User: The target is a HIT domain-containing protein.

Target sequence: MSSIFSGIPSDKWIMNNDLAFAILDIYPASEGHTLFIPKREIETFFEINNNELKAIKDLINKRKDEISKEDESVEGFNILINNGAIAGQTVFHLHFHLIPRRKNDSSQENFFSNLGKARS

Starting binder sequence: SITQEEWMEEMMVKELIKIIKRLIREIKEAIRKGRGSRKELEELLKDVREFLEAVEKGELSDVQEIKRRWKANVRRLYAIKQ

Here is the predicted structure of the unmutated complex.
Amino acid sequence: MSSIFSGIPSDKWIMNNDLAFAILDIYPASEGHTLFIPKREIETFFEINNNELKAIKDLINKRKDEISKEDESVEGFNILINNGAIAGQTVFHLHFHLIPRRKNDSSQENFFSNLGKARS
Amino acid sequence: SITQEEWMEEMMVKELIKIIKRLIREIKEAIRKGRGSRKELEELLKDVREFLEAVEKGELSDVQEIKRRWKANVRRLYAIKQ
């Protein structure tokens, strides 16, 4: 069976391009937490090709601008990828996290500890 | 709305079943390659098989709890095969 991300109907995609799409994380670490997923089902960052990486970067930039325009309280972002089970990967279809950060959110240490528990 | 969220949660449980099965294969490979204590790996294998069975039977269905237990078992494997 293909990955859970491959089965998401396109009307749930908040943006997409030729090689990638984005969805909101259903267990967000912060408001606006977004996942960016290549349409090709590869497991980790180390299998991505340059065209797919560009497609992902284009969507991340667009989403970052969208979030910043809509919410002035956002002061920065984490971008992360969990590669492998020991790193916390639970869905073995590559996905990039974009996580908005705001004044008074959890400390960086606690935030990343909770991100490992926050799922996906 | 609510039905779609229920569908996503069911699909997430199915995805978790797949990665538990993947973990079982990794434990078996560690046993074959002699990567760590065989006794500890066989105990882990038994525990993870019981865990898988509980998830497959629906006796354990909370996505967050399944993830926590899976992550703990991954860490246990890596501690054994250090």

Reply: All structures and binding effects discussed here are computed predictions, not experimental measurements.

User: With the starting binder as the template, what would you expect Gln64→Leu/Arg75→Gln, both in helix 3, to do to binding?

Reply: The template has no reliable placement on the target, so its residues' contacts are unknown. Predicted binding stays about the same, and the template is kept. The variant's placement is equally uncertain.

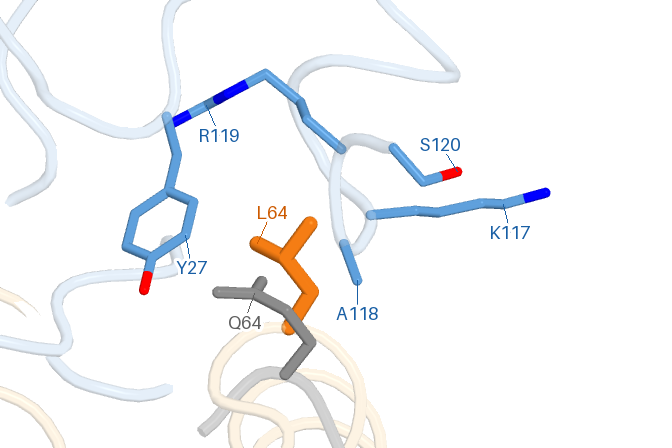
Binder edit Gln64→Leu is shown with target Tyr27 and Lys117 to Ser120, the old side chain in gray, the new in orange and target residues in blue. Each close-up shows one of several predicted models, with close polar atoms joined by dashes; the discussion ignores those that don't recur across predictions.

User: How does Glu15→Pro/Gln64→Leu, in helices 1 and 3, alter the interaction?

Reply: The modelled interaction is diminished, and no dependable pose emerges. Proline may disrupt helix 1, though its effect is not isolated.

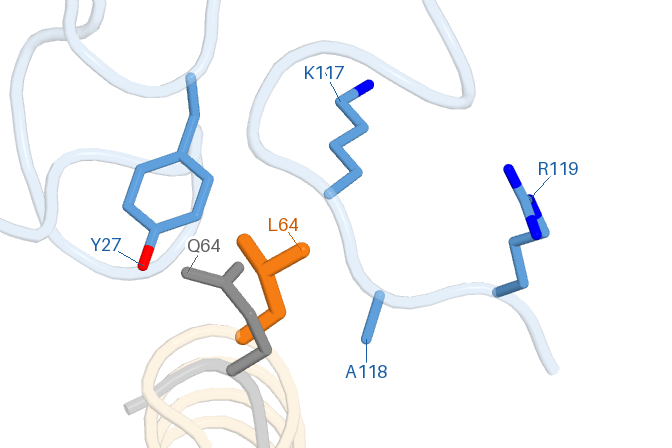
Binder edit Gln64→Leu is shown with target Tyr27 and Lys117 to Arg119.

User: Is Glu15→Lys/Ile19→Leu, in helix 1, worse at binding than the template?

Reply: Yes, it is predicted to be worse. It reverses a charge and reshapes a hydrophobic side chain, but there are no trustworthy contacts to explain the loss.

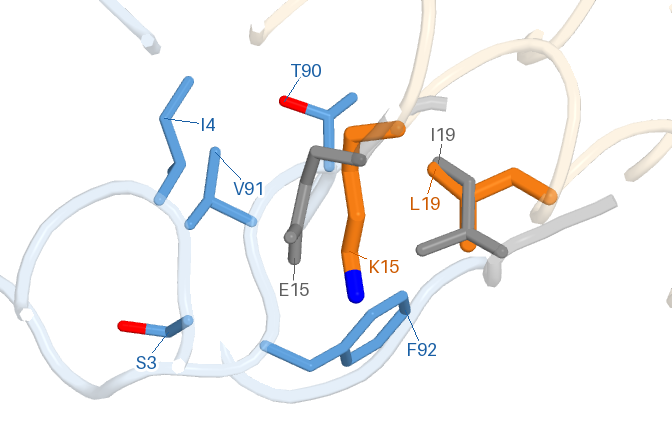
Binder edits Glu15→Lys/Ile19→Leu are shown with target Ser3, Ile4 and Thr90 to Phe92.

User: What would you expect from Ile19→Lys alone?

Reply: I would expect weaker binding. A long, charged side chain may suit this position poorly, although the pose remains unresolved.

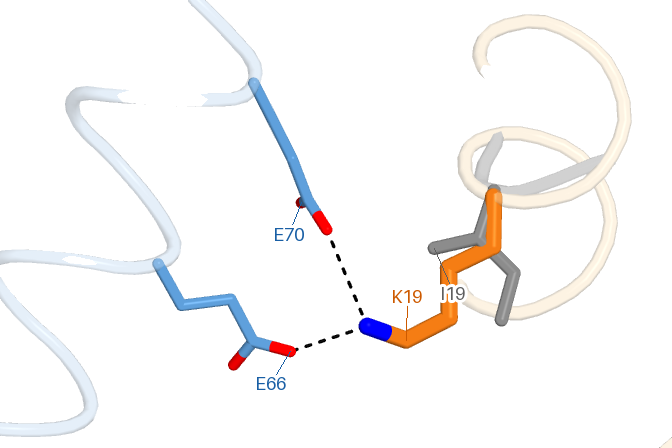
Binder edit Ile19→Lys is shown with target Glu66 and Glu70, with the old binder overlaid on the new pose.

User: How does Arg22→Leu, in helix 1, affect the interaction?

Reply: It leaves the predicted interaction essentially unaltered. Trading this charge for a hydrophobic group does not settle where the binder sits.

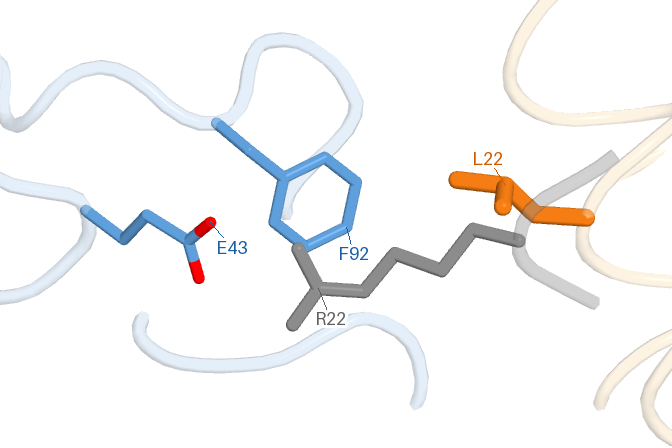
Binder edit Arg22→Leu is shown with target Glu43 and Phe92.

User: Does Met8→Phe/Gln64→Val, in helices 1 and 3, bind worse than the template?

Reply: No, they are comparable in the predictions. An aromatic ring and a branched hydrophobic side chain together still leave the placement uncertain.

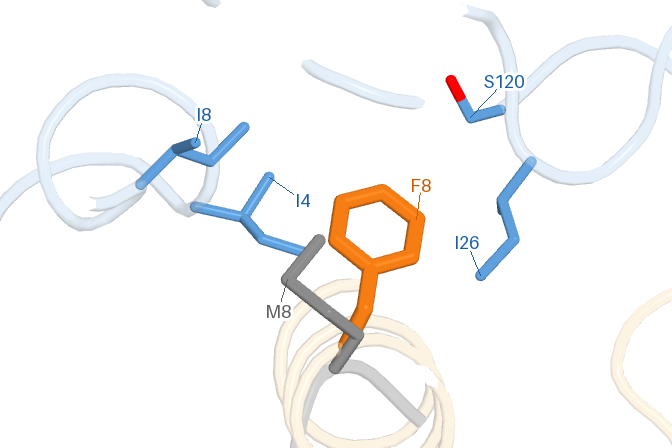
Binder edit Met8→Phe is shown with target Ile4, Ile8, Ile26 and Ser120.

User: What might Arg75→Trp, in helix 3, do to binding strength?

Reply: Probably nothing, according to the predictions. The large ring gives no sign of anchoring the binder.

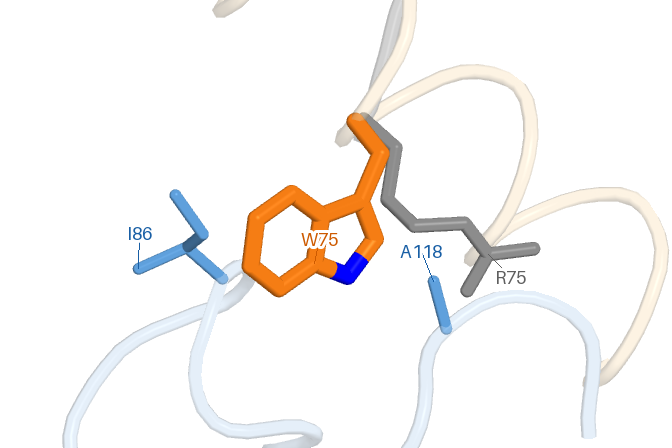
Binder edit Arg75→Trp is shown with target Ile86 and Ala118.

User: How does Met11→Gln/Arg22→Ile, in helix 1, change the interaction?

Reply: Computed binding is about the same, so the template stays. This variant can be placed, with binder Gln11 against target Ile4 and binder Ile22 lacking a consistent partner, but that brings no clear advantage.

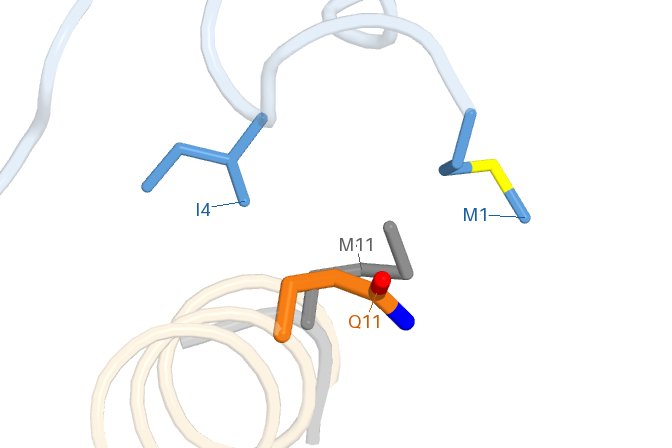
Binder edit Met11→Gln is shown with target Met1 and Ile4.

User: Is Trp7→Asn/Glu15→Ile, also in helix 1, worse than the template?

Reply: Yes, predicted binding is worse, with no reliable pose to show why. All three variants replacing binder Glu15 fare worse, which hints that it matters, but each carries a second edit.

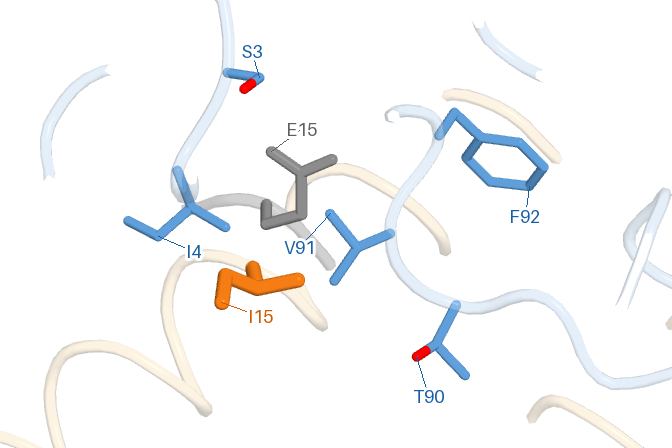
Binder edit Glu15→Ile is shown with target Ser3, Ile4 and Thr90 to Phe92.

User: What would you expect of Gln4→Tyr/Lys67→Ile, in helices 1 and 3?

Reply: Binding is predicted to be far stronger, and this variant becomes the template. Binder Tyr4 rests against target Ile8 and Lys12, while binder Ile67 meets target Thr90. Both side chains offer nonpolar surface, which plausibly helps seat the two helices. Since they arrive together, neither can take the credit alone.

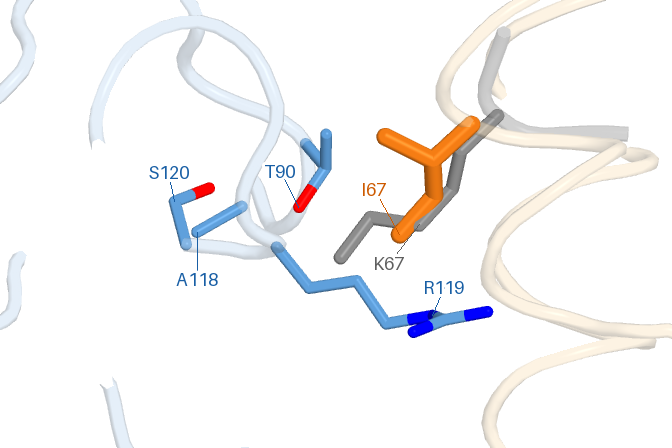
Binder edit Lys67→Ile is shown with target Thr90 and Ala118 to Ser120.

User: In this template, binder Ile19 in helix 1 lies against target Thr90 and Phe92. How does Ile19→Thr alter the interaction?

Reply: The modelled interaction is greatly enhanced, and the edit joins the template. Binder Thr19 hydrogen-bonds to the backbone of target Thr90. Binder Glu15 and Lys18 also gain hydrogen bonds to the backbone of target Ile4 and Ser2, respectively, while binder Trp7 loses contact with target Gly7.

Threonine is branched like isoleucine but smaller, and carries a hydroxyl. It probably lets the helix settle against the target's exposed backbone. Leucine and lysine, tried on the earlier template, offer no such short polar group.

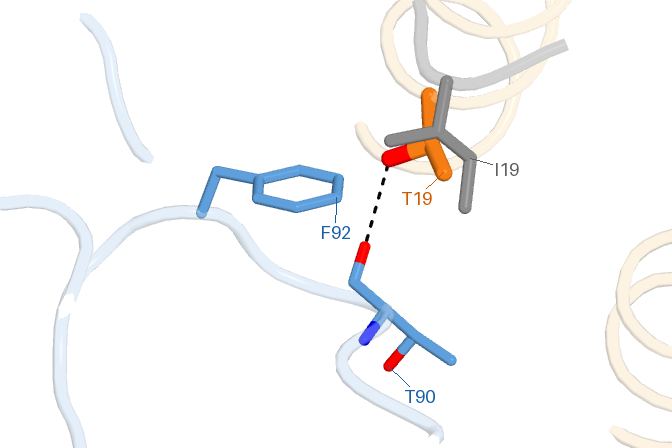
Binder edit Ile19→Thr is shown with target Thr90 and Phe92.

User: Binder Met11 in helix 1 touches target Ile4, and binder Trp70 in helix 3 touches target Ala85, Gln89 and Thr90. Is Met11→Glu/Trp70→Tyr worse than the template?

Reply: No, it is predicted to bind better, and both edits are carried forward. Binder Glu11 still meets target Ile4, while binder Tyr70 keeps only target Thr90. Binder Lys71 gains a hydrogen bond to the backbone of target Arg119, and binder Ile67 leaves target Thr90. The smaller ring may let helix 3 shift favorably, though this variant does not separate the edits.

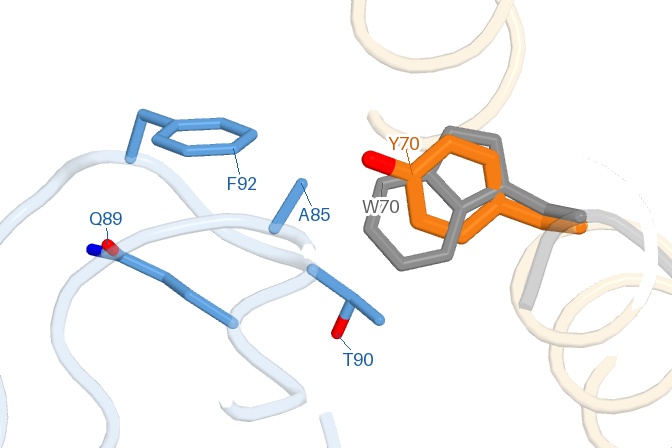
Binder edit Trp70→Tyr is shown with target Ala85, Gln89, Thr90 and Phe92.

User: Binder Lys71 in helix 3 lies along target Gly88, Gly116 and Lys117, and hydrogen-bonds to the target backbone at Gly116 and Arg119. What would Lys71→Leu do to binding?

Reply: Little change is expected, so the template keeps lysine. Binder Leu71 contacts target Gly88, Thr90 and Gly116 without either hydrogen bond. Nonpolar packing may compensate, or those bonds may contribute little.

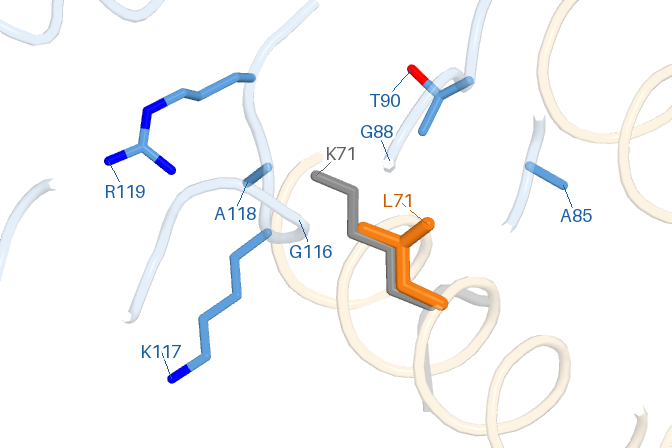
Binder edit Lys71→Leu is shown with target Gly88, Thr90, Gly116, Lys117 and Arg119.

User: Binder Arg68 in helix 3 only grazes target Lys117. How does Arg68→Met alter the interaction?

Reply: The computed interaction is much the same, and the edit is not kept. Methionine brushes the same lysine, suggesting that the position is too peripheral for its charge to matter much.

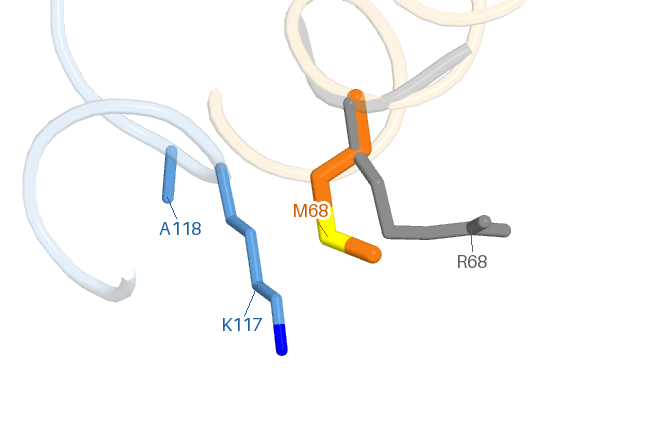
Binder edit Arg68→Met is shown with target Lys117 and Ala118.

User: Binder Lys18 in helix 1 touches target Met1 and hydrogen-bonds to the backbone of target Ser2. Does Lys18→Val bind worse?

Reply: No, predicted binding is comparable, and the template stands. Valine makes no lasting target contact, so these links seem dispensable, perhaps because the end of the target's chain is mobile.

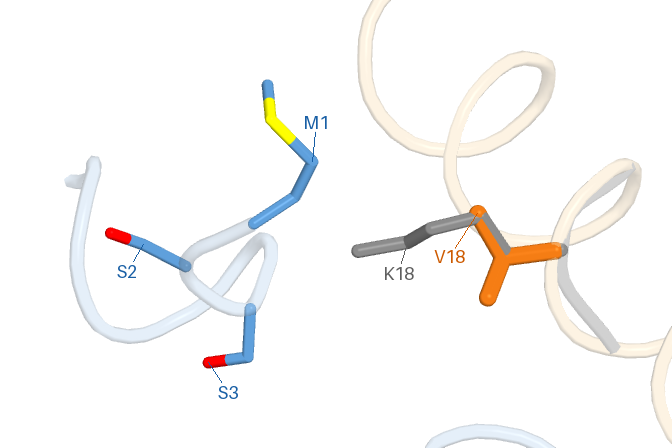
Binder edit Lys18→Val is shown with target Met1, Ser2 and Ser3.

User: Binder Glu11 contacts target Ile4, while binder Arg49 in helix 2 has no regular target partner. What would you expect from Glu11→Met/Arg49→Lys?

Reply: I would expect about the same binding, and neither edit is adopted. Binder Met11 retains the contact with target Ile4, binder Lys49 stays unengaged, and binder Lys18 loses its packing against target Met1. Restoring methionine at no evident cost hints that binder Tyr70 drove the earlier gain, although the accompanying edit leaves some doubt.

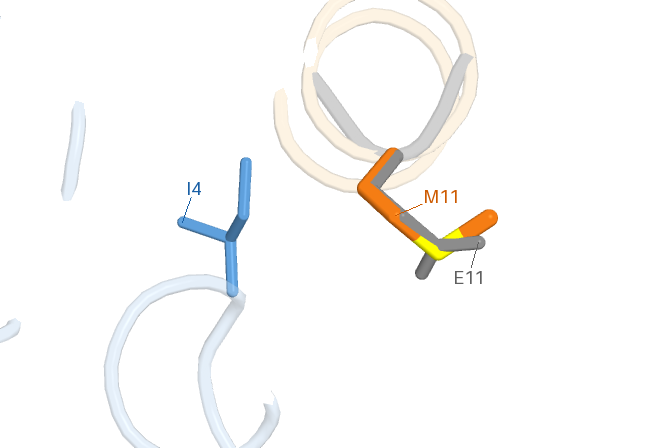
Binder edit Glu11→Met is shown with target Ile4.

User: Binder Glu10 in helix 1 makes no persistent target contact. How does Glu10→Arg affect the interaction?

Reply: It leaves the modelled interaction essentially unaltered, and the template is retained. Arginine finds no partner either, which likely explains why the charge reversal is tolerated.

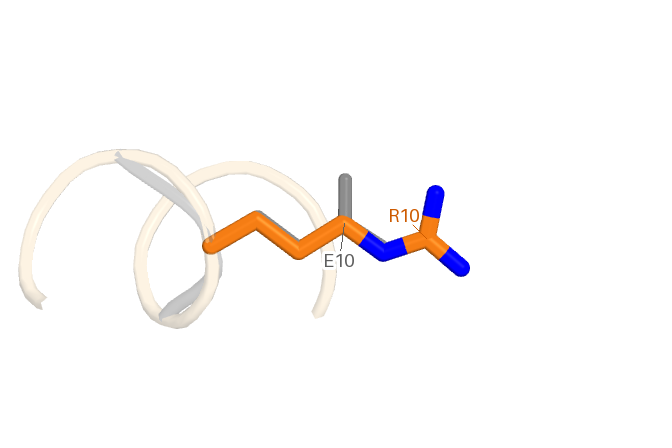
Binder edit Glu10→Arg is shown with no target residue near enough to draw.

User: Binder Leu16 in helix 1 makes only glancing contact with target Thr90. Is Leu16→Gln worse than the template?

Reply: No, they are predicted to bind comparably, and leucine stays. Glutamine adds a hydrogen bond to the backbone of target Thr90, but the cost of stripping water from its amide may cancel the benefit.

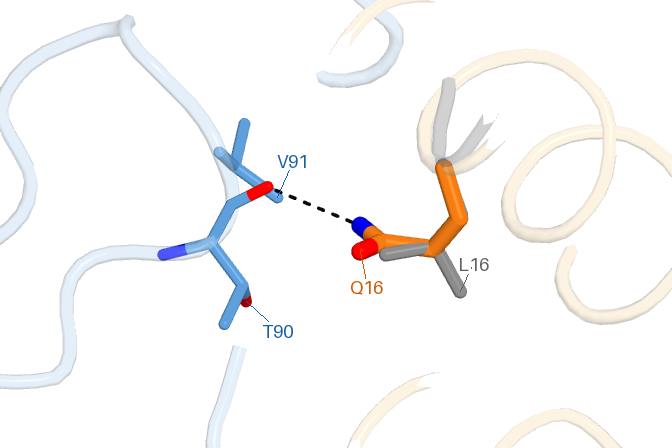
Binder edit Leu16→Gln is shown with target Thr90 and Val91.

User: Binder Arg22 in helix 1 forms a salt bridge with target Glu43 and leans on target Phe92, while binder Val63 in helix 3 touches target Tyr27. What would Arg22→Glu/Val63→Phe do to binding?

Reply: It is predicted to weaken binding greatly, so the template stays. Binder Glu22 loses both contacts, while binder Phe63 still meets target Tyr27. Binder Lys18 and Thr19 also stop packing against target Met1 and Thr90, respectively.

The new glutamate may be repelled by target Glu43, and the bulkier ring may displace the binder; either or both could be responsible. Leucine and isoleucine at binder position 22 made little difference earlier, but that template had no established salt bridge to lose.

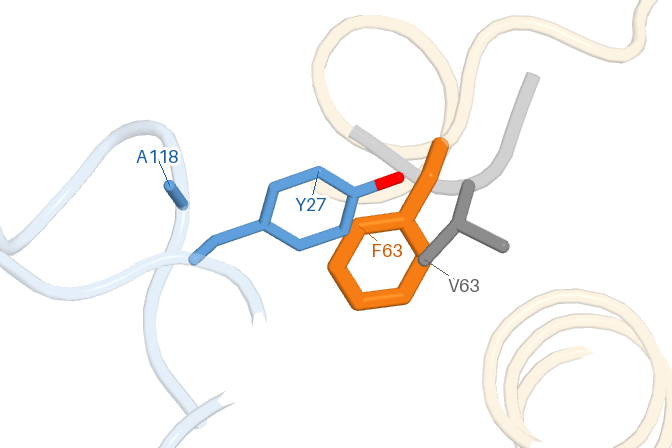
Binder edit Val63→Phe is shown with target Tyr27 and Ala118.

User: Which design is best overall, and what does this target want from a binder?

Reply: The best carries Gln4→Tyr/Met11→Glu/Ile19→Thr/Lys67→Ile/Trp70→Tyr. It has a confidently modelled interface and is predicted to bind far better than the start.

Its sequence is: SITYEEWMEEEMVKELIKTIKRLIREIKEAIRKGRGSRKELEELLKDVREFLEAVEKGELSDVQEIIRRYKANVRRLYAIKQ

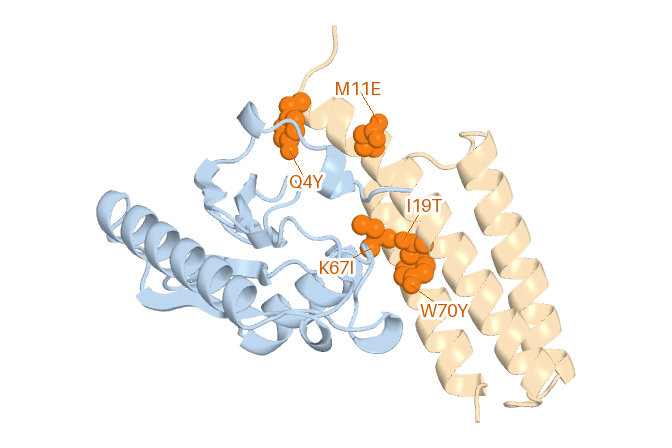
The whole complex is shown with the target in pale blue, the binder in pale orange and side chains that differ from the start as orange spheres.

The predictions favor a helix 1 with aromatic and hydrophobic side chains, where binder Tyr4, Trp7, Met8 and Met12 cover a patch including target Ile4, Ile8, Pro9, Ile26 and Val91. Further along, they favor well-placed polar groups. The best-supported single choice is the small, hydroxyl-bearing Thr19 of the binder at the backbone of target Thr90. Beside it, binder Glu15 bonds to the backbone of target Ile4, and binder Arg22 pairs with target Glu43.

On helix 3, the favored design has binder Ile67 against target Ala118 and binder Tyr70 against target Thr90, though each was introduced with another edit. Binder Val63 and Gln64 meet target Tyr27, and binder Val74 and Tyr78 cover target Ile86. Binder position 71 accepts lysine or leucine, and the edits at binder positions 10, 16, 18, 49 and 68 change little, even where a hydrogen bond is gained or lost.

The predictions argue against lysine at binder position 19 and against combining an acid at 22 with a bulky ring at 63. More tentatively, they disfavor replacing binder Glu15.